The target is RNA polymerase subunit sigma-70 from Eubacteriales, possibly a single domain of it.

Target sequence: MKDRKLIERARNGDKDALDEIVIRYYDDIYRFCLYMTGEEQDSYDISQEVFLRFFSYMNSYRHRNLKGYLLIIARNLCRDYLRRRSRENETGFPDGLAEKKDPIGSVELELLMNRLLGQLPCEQREVIILRIREEFKFKEIAGITGDSLSTVKSRYRLGIARMRSLLESEKGDDSL

Starting binder: MSEVIERFDDDFDDDPALRRAQEAALKFVRAIAKEFPGASDEELRAYLRQNSPLFLLYILKNPKK

In silico complex, binder last:
């Protein structure tokens, strides 16, 4: 079912439509938050808040892209979380997500990705996640972040360059 | 043509570093689509999401340096 029809049903009190929206988008929202924050429990809490806020705003919702709108909420909540974390810890050392979600070799690549992303300014980190994981075009990312297209492209370029430099330092140090 | 491929087959930027990253992303997505020719767009998206660490690593290791 198309998102527009789900939203119309949800506005009319159809609780099955609300559930379908959560089922459809929960993994995207949770994993965006996880890549932004590096903390499973906090990402779970933030993702729940994303849907609660969306449901409270639903009568005034007018976006054409529901996933993009949910990611606007998620992005704002993640940035609020990171600002609070920064005040409590001046330079949060990215704790790896070395939890046993995937005990096979893909865990090592995910840990590497999380470590590299965690060393970026959050503005660069979010653009890379939105581009690579969520497949948004740069113009769509600009709409999500509220920045210009040229700013989004610059953040992506700088983020890629920094991750590339960090990866090269680890390669010369016998890592990966 | 897959909509997933089209999302990465964009106007490439004049900046050489950004263009290389865009080209690497497109090459990766095309290679995955070719490896799984019967896959739907949703299946390709799920694959890319599940393998985003590998996708990102491929972009970072672009040999044009």
């Amino acid at each position: 079912m198309k998102d527009r029809k789900l939203i119309e049903r949800a506005r009319n009190g159809d609780k099955d439509a609300l559930d379908e929206i959560v089922i459809r988008y929960y993994d995207d929202i949770y994993r965006f938050c996880l890549y932004m924050t590096g903390e499973e429990q906090d990402s779970y809490d933030i993702s729940q808040e994303v849907f609660l806020r969306f449901f409270s705003y639903m009568n005034s919702y007018r976006h054409r892209n529901l996933k993009g709108y949910l990611l606007i909420i998620a992005r704002n909540l993640c940035r609020d979380y990171l600002r609070r974390r920064s005040r409590e810890n001046e330079t949060g050392f990215p704790d790896g997500l070395a939890e046993k979600k995937d005990p096979i070799g893909s865990v090592e690549l995910e840990l590497l990705m999380n470590r590299l992303l965690g060393q970026l300014p959050c503005e660069q980190r979010e653009v890379i996640i939105l581009r690579i994981r969520e497949e948004f075009k740069f113009k769509e990312i600009a709409g999500i972040t509220g920045d210009s297209l040229s700013t989004v492209k610059s953040r992506y370029r700088l983020g890629i360059a920094r991750m590339r430099s960090l990866l090269e330092s680890e390669k010369g140090d016998d890592s990966l | 043509m897959s909509e997933v491929i089209e999302r990465f087959d964009d106007d490439f930027d004049d900046d050489p570093a950004l263009r290389r990253a865009q080209e690497a992303a497109l090459k990766f997505v095309r290679a995955i689509a070719k490896e799984f020719p019967g896959a739907s767009d949703e299946e390709l998206r799920a694959y890319l999401r599940q393998n985003s660490p590998l996708f990102l690593l491929y972009i970072l290791k672009n040999p044009k340096k």

All structures and binding effects described here are computed, and none has been measured.

## Design 1

Say we engineer D13E/S52D/F55Q into the starting binder, our working design. Its Asp13 forms a salt bridge with target Lys153, Ser52 grazes target Tyr35, Ile132 and Arg133, and Phe55 rests on Ile132. Gain, loss or no real change?

Prediction: A large loss. No reliable complex emerges, and the edits are dropped. Putting polar side chains beside the greasy Ile132 may be costly, though the edits cannot be judged separately.

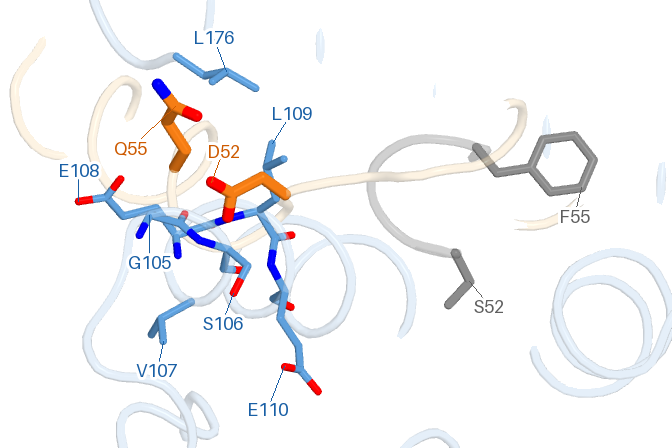
S52D/F55Q overlaid on the earlier pose near target Leu109 and Glu110, with old side chains gray, new ones orange and target residues blue. These views use one predicted model apiece and draw its polar contacts as dashes; the text follows the consensus of the predictions, so the two can differ.

## Design 2

Binder Ala17 touches target Arg157, and Asn62 brushes Arg164. Binder Leu60 sits against target Ile160, Met163 and Leu167, its backbone hydrogen-bonded to Arg164. Would you call A17W/L60F/N62Y a gain or a loss?

Prediction: Seemingly a heavy loss. The binder finds no dependable placement. Every edit adds an aromatic ring, perhaps more bulk than this surface can accommodate.

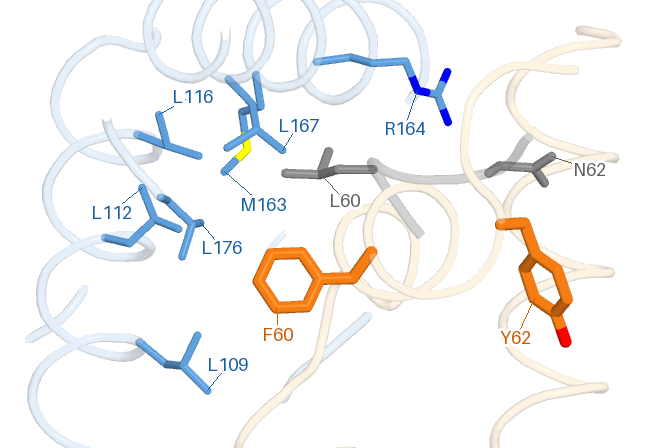
L60F/N62Y overlaid on the earlier pose near target Met163, Arg164 and Leu167.

## Design 3

S52H/L56N/L60V revisits binder positions 52 and 60 and changes Leu56, which nestles against target Met113, Ile128 and Met163. Your verdict: tighter, looser or the same?

Prediction: Much looser. The binding mode is uncertain. Asparagine brings a polar amide to a hydrophobic patch, a plausible cause, although histidine and valine may also fit poorly.

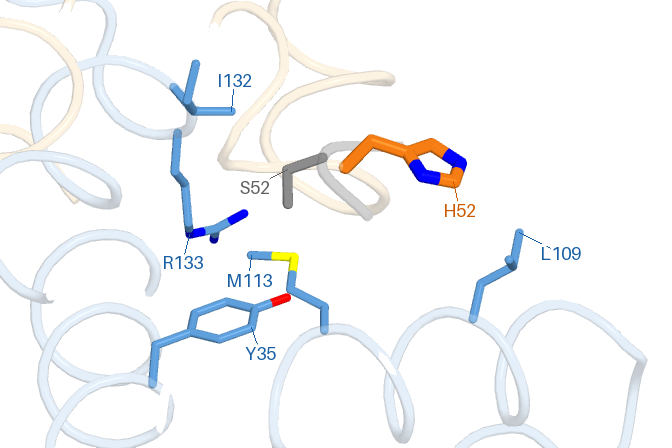
S52H overlaid on the earlier pose near target Tyr35, Ile132 and Arg133.

## Design 4

Binder Ile5 has no lasting target contact, Ala17 meets target Arg157, and Arg45 leans on target Glu135. Does I5Q/A17D/R45M affect binding?

Prediction: It seems to, and binding weakens sharply. No trustworthy pose remains to explain why. An acid near Arg157 looks sensible, but aspartate is short and tends to destabilize helices.

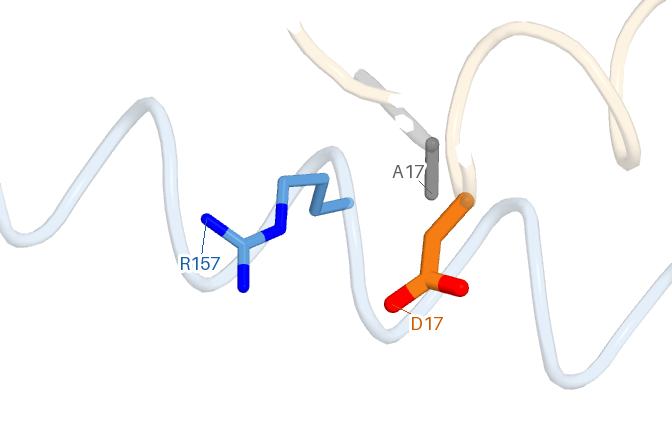
A17D beside target Arg157.

## Design 5

Suppose we introduce A17E/A25S/P53M. In the binder, Ala17 touches target Arg157, Ala25 makes no steady contact, and Pro53 lies against target Leu109, Glu110 and Met113. What happens to binding?

Prediction: Binding increases, and this becomes the working design. Binder Glu17 forms a salt bridge with Arg157, and Ser25 grazes target Tyr156. Met53 keeps proline's partners and also reaches target Tyr35 and Leu117. Charge pairing and fuller hydrophobic packing probably help, in unknown proportions.

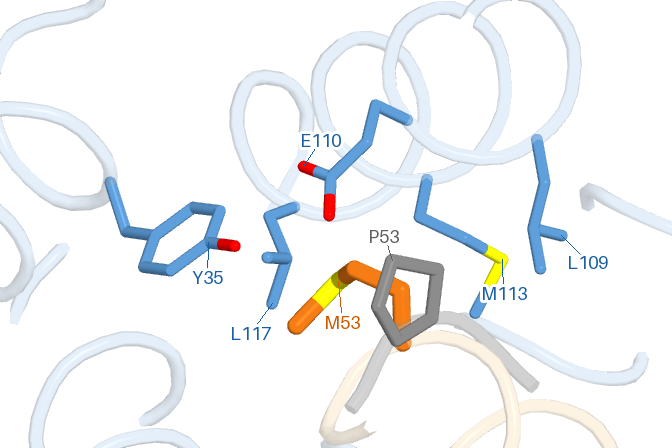
P53M among target Tyr35, Leu109, Glu110, Met113 and Leu117.

## Design 6

Binder Phe8 rests on target Arg131 and Glu135. Its Asp13 and Glu17 pair with target Lys153 and Arg157, and Leu60 lies by target Met163 and Leu167. Does F8V/D13S/E17R/L60Q enhance predicted affinity over the working design?

Prediction: No, it is greatly diminished. No credible complex forms in the model. The edits remove acids facing basic residues, set an arginine against Arg157 and put an amide on a greasy surface, any of which could hurt.

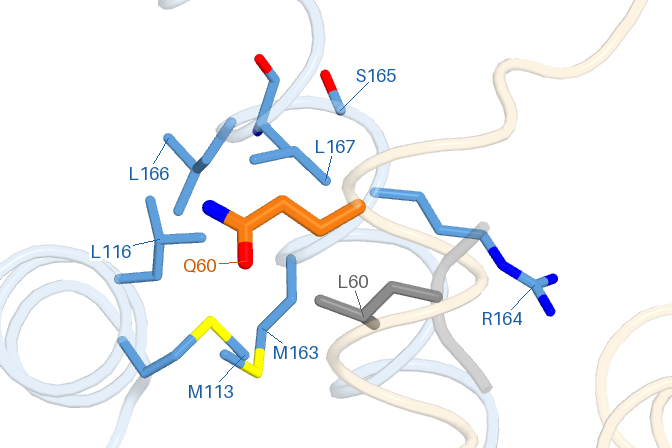
L60Q overlaid on the earlier pose near target Met163, Arg164 and Leu167.

## Design 7

Say we make I5L/R45E/M53P/P63L. Binder Ile5 lacks a steady partner, Arg45 and Pro63 skim target Glu135 and Arg164 respectively, and Met53 reaches as far as target Tyr35 and Leu117. Gain, loss or no real change?

Prediction: A loss, so the working design stands. Binder Pro53 falls short of Tyr35 and Leu117, and Glu45 puts like charge beside Glu135. Leu63 picks up target Ile160 and Arg164, but the backbone hydrogen bonds from binder Ile59 and Leu60 to Arg164 disappear. These costs likely outweigh the added packing.

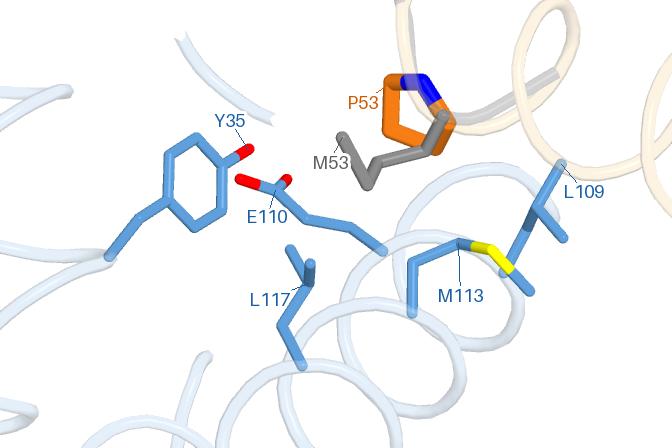
M53P among target Tyr35, Leu109, Met113 and Leu117.

## Design 8

Binder Phe8 contacts target Arg131 and Glu135, Arg45 and Leu48 brush Glu135, and Leu60 covers the patch around target Met163. In your view, is F8M/R45K/L48M/L60K a gain or a loss?

Prediction: Seemingly a severe loss. The binder's position is unresolved. Lys60 is a suspect, since it would bring positive charge into hydrophobic surroundings next to target Arg164.

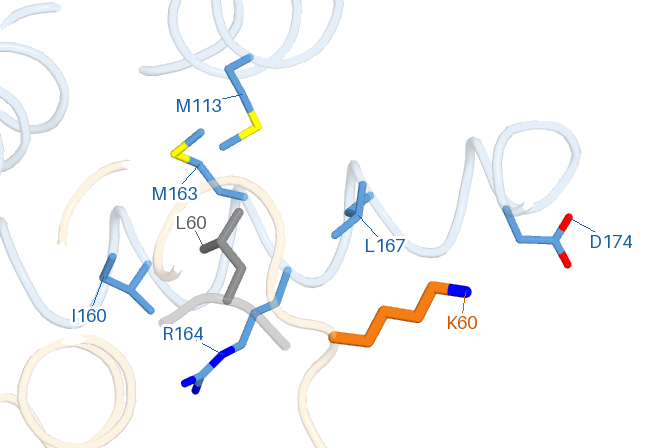
L60K overlaid on the earlier pose near target Ile160, Met163, Arg164 and Leu167.

## Design 9

Binder Ser52 touches target Arg133, Met53 spans target Tyr35 to Leu117, Leu60 lies on target Ile160, Met163, Arg164 and Leu167, and Pro63 grazes Arg164. Give a verdict on S52V/M53F/L60A/P63Q: tighter, looser or the same?

Prediction: About the same, and the edits are not kept. Binder Val52 still meets Arg133, Phe53 retains methionine's partners except Leu117, and Ala60 touches only Arg164. Binder Gln63 and Ile59 now reach Ile160, and Leu57 reaches Leu167, which may compensate. Leucine at 60 is therefore replaceable, at least in this company.

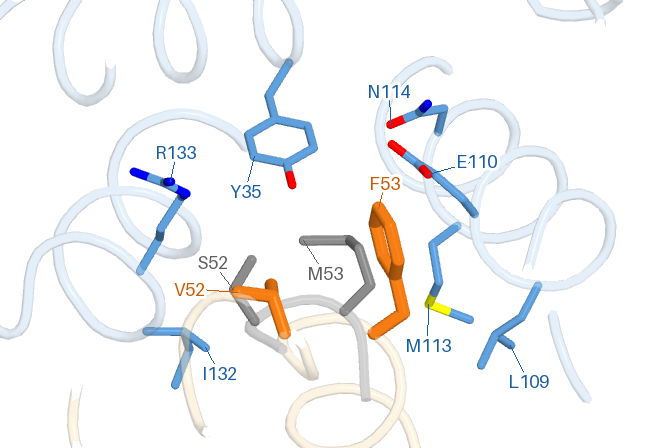
M53F/S52V near target Tyr35, Met113, Ile132 and Arg133.

## Design 10

Binder Val4 has no steady contact, Asp15 pairs with target Arg157, and Gln22 rests on target Phe138. Binder Leu56 sits among target Met113, Ile128, Ile132 and Met163. Does V4N/D15G/Q22R/L56I affect binding?

Prediction: It appears to, with a steep decline and no convincing pose. Glycine gives up a salt bridge and loosens the loop. Isoleucine stays hydrophobic but branches nearer the backbone, so shape may matter at 56.

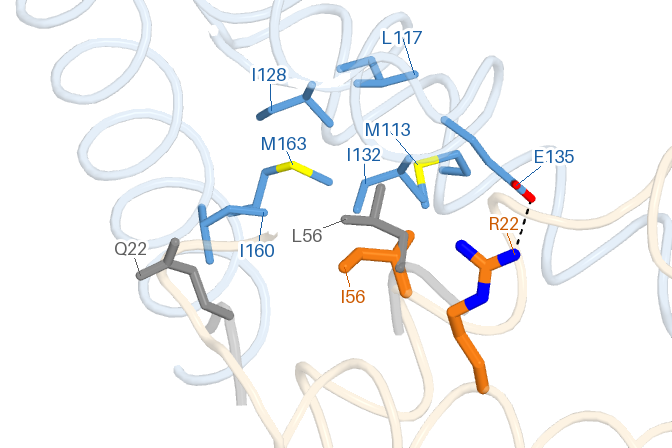
L56I/Q22R with target Met113, Ile128, Ile132 and Met163.

## Design 11

Now suppose we introduce I5Q/L54D/K64P. Binder Leu54 lies against target Leu109, while Ile5 and Lys64 have no lasting partners. What happens to binding?

Prediction: Binding decreases, and the working design is unchanged. Binder Gln5 still makes no steady contact, Pro64 skims target Arg164, and Leu18 loses touch with target Arg157. Asp54 remains against Leu109, where a charge is probably a poor substitute for a hydrocarbon.

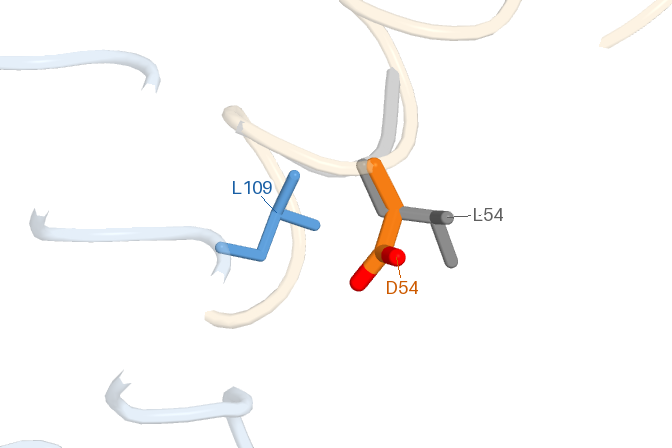
L54D beside target Leu109.

## Design 12

Binder Asp15 and Glu17 both pair with target Arg157, Phe55 rests on target Ile132, and Lys61 touches target Leu167. Does D15E/E17Y/F55I/K61I show enhanced predicted affinity?

Prediction: No, it is strongly diminished. The pose shifts, and binder Glu15 and Ile55 have no steady partners. Tyr17 hydrogen-bonds to target Arg164, and Ile61 keeps Leu167. Binder Arg7 loses its links to target Glu140 and the Glu135 backbone. New contacts, including a salt bridge from binder Arg49 to Glu135, apparently cannot make up for leaving Arg157 and Ile132.

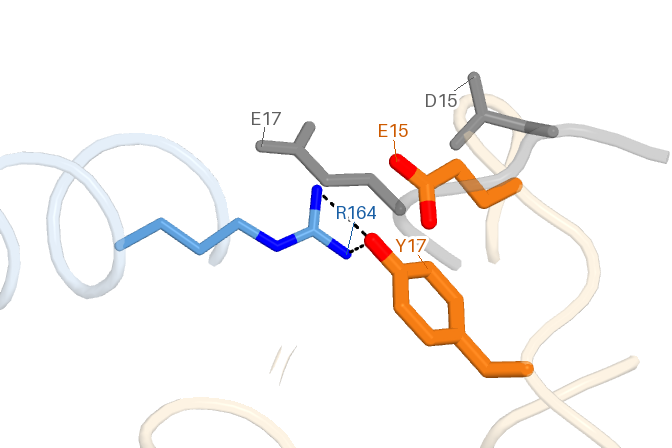
E17Y/D15E with target Arg164, the old binder overlaid on the new pose.

## Design 13

Binder Arg7 hydrogen-bonds to target Arg131 and Glu135 and pairs with Glu140. Binder Asp13 pairs with target Lys153, and Leu60 lies by target Met163. Say we put in R7Y/D13Y/L60W: gain, loss or no real change?

Prediction: A large loss. The model offers no reliable arrangement. Tyrosines cannot replace the salt bridges, and tryptophan may overfill a site that tolerated alanine.

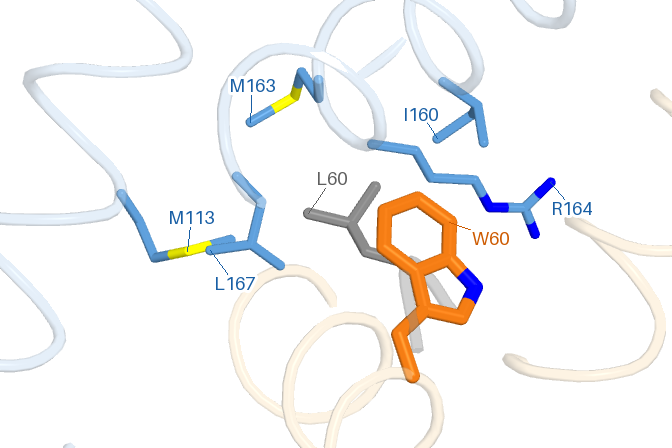
L60W overlaid on the earlier pose near target Ile160, Met163, Arg164 and Leu167.

## Design 14

Binder Arg45 and Leu48 lightly touch target Glu135, and Phe55 sits on target Ile132. Would you judge R45I/L48A/F55Y a gain or a loss?

Prediction: Seemingly a major loss. No pose is dependable, and these modest contacts do not explain the size of the drop. Tyrosine's hydroxyl may be unwelcome near Ile132, or the other edits may unsettle the binder's helix.

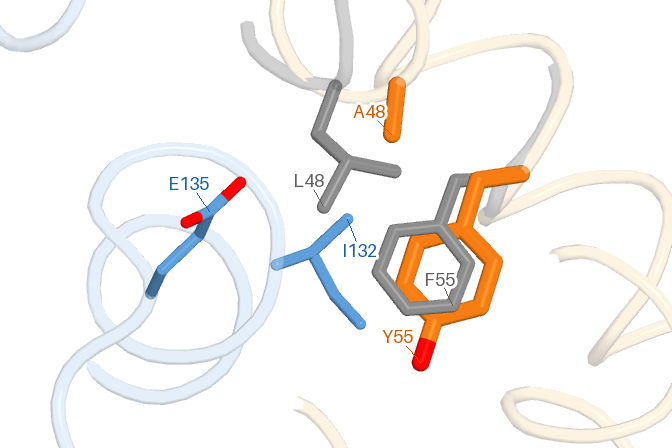
F55Y/L48A near target Ile132 and Glu135.

## Design 15

Binder Phe12 has no steady contact, Ala21 grazes target Tyr156, Arg45 brushes target Glu135, and Leu57 lies on target Leu109. Your verdict on F12V/A21I/R45L/L57S: tighter, looser or the same?

Prediction: Tighter, and this becomes the working design. Binder Ile21 packs against target Tyr156, Arg157 and Ile160. Val12 meets target Phe138, Leu45 settles on Glu135, and Ser57 touches target Met113. Binder Asp13 and Glu17 lose their salt bridges to Lys153 and Arg157, although Glu17 pairs with target Arg164. Broader packing plausibly outweighs those losses, but no edit is tested alone.

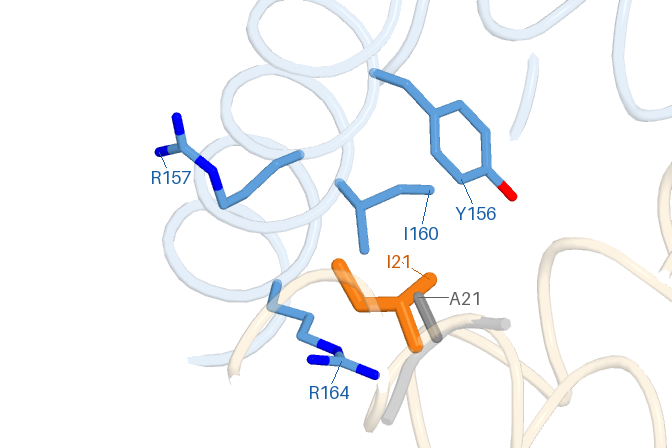
A21I among target Tyr156, Arg157, Ile160 and Arg164.

## What the predictions favor

The best binder overall is design 15, which carries A17E/A25S/P53M and F12V/A21I/R45L/L57S. It is predicted to bind far better than the starting binder, with a confidently modelled interface.

Final binder: MSEVIERFDDDVDDDPELRRIQEASLKFVRAIAKEFPGASDEELLAYLRQNSMLFLSYILKNPKK

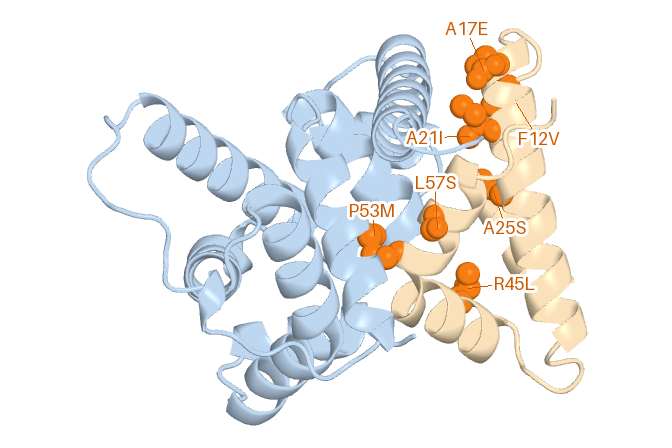
The final complex, with the target pale blue, the binder pale orange and side chains that differ from the start as orange spheres.

Because edits always came in groups, preferences at individual positions are inferences. The predictions favor a hydrophobic face on the binder's third helix. Met53 reaches target Tyr35, Met113 and Leu117, Leu54 covers Leu109, Phe55 covers Ile132, and Leu56 sits among Met113, Ile128 and Met163. Binder Leu60 lies on target Ile160, Met163 and Leu167, while the backbone at 59 and 60 hydrogen-bonds to Arg164. Phenylalanine at 53 and alanine at 60 were tolerated together, but every design changing Phe55 or Leu56 fared far worse.

On the binder's second helix, they favor aliphatic side chains, with Leu18 against target Phe138 and Tyr156, and Ile21 against Tyr156 and Ile160. Acids suit the target's basic residues: binder Asp10 pairs with Arg131 and Lys137, Asp15 with Arg157, and Glu17 with Arg164. Binder residues 6 to 8 add backbone hydrogen bonds along target Arg131, Glu135 and Lys137.

The predictions argue against polar or charged side chains at binder positions 54 to 56 and 60, aromatic bulk at 60, and like charges facing target Arg157 or Glu135.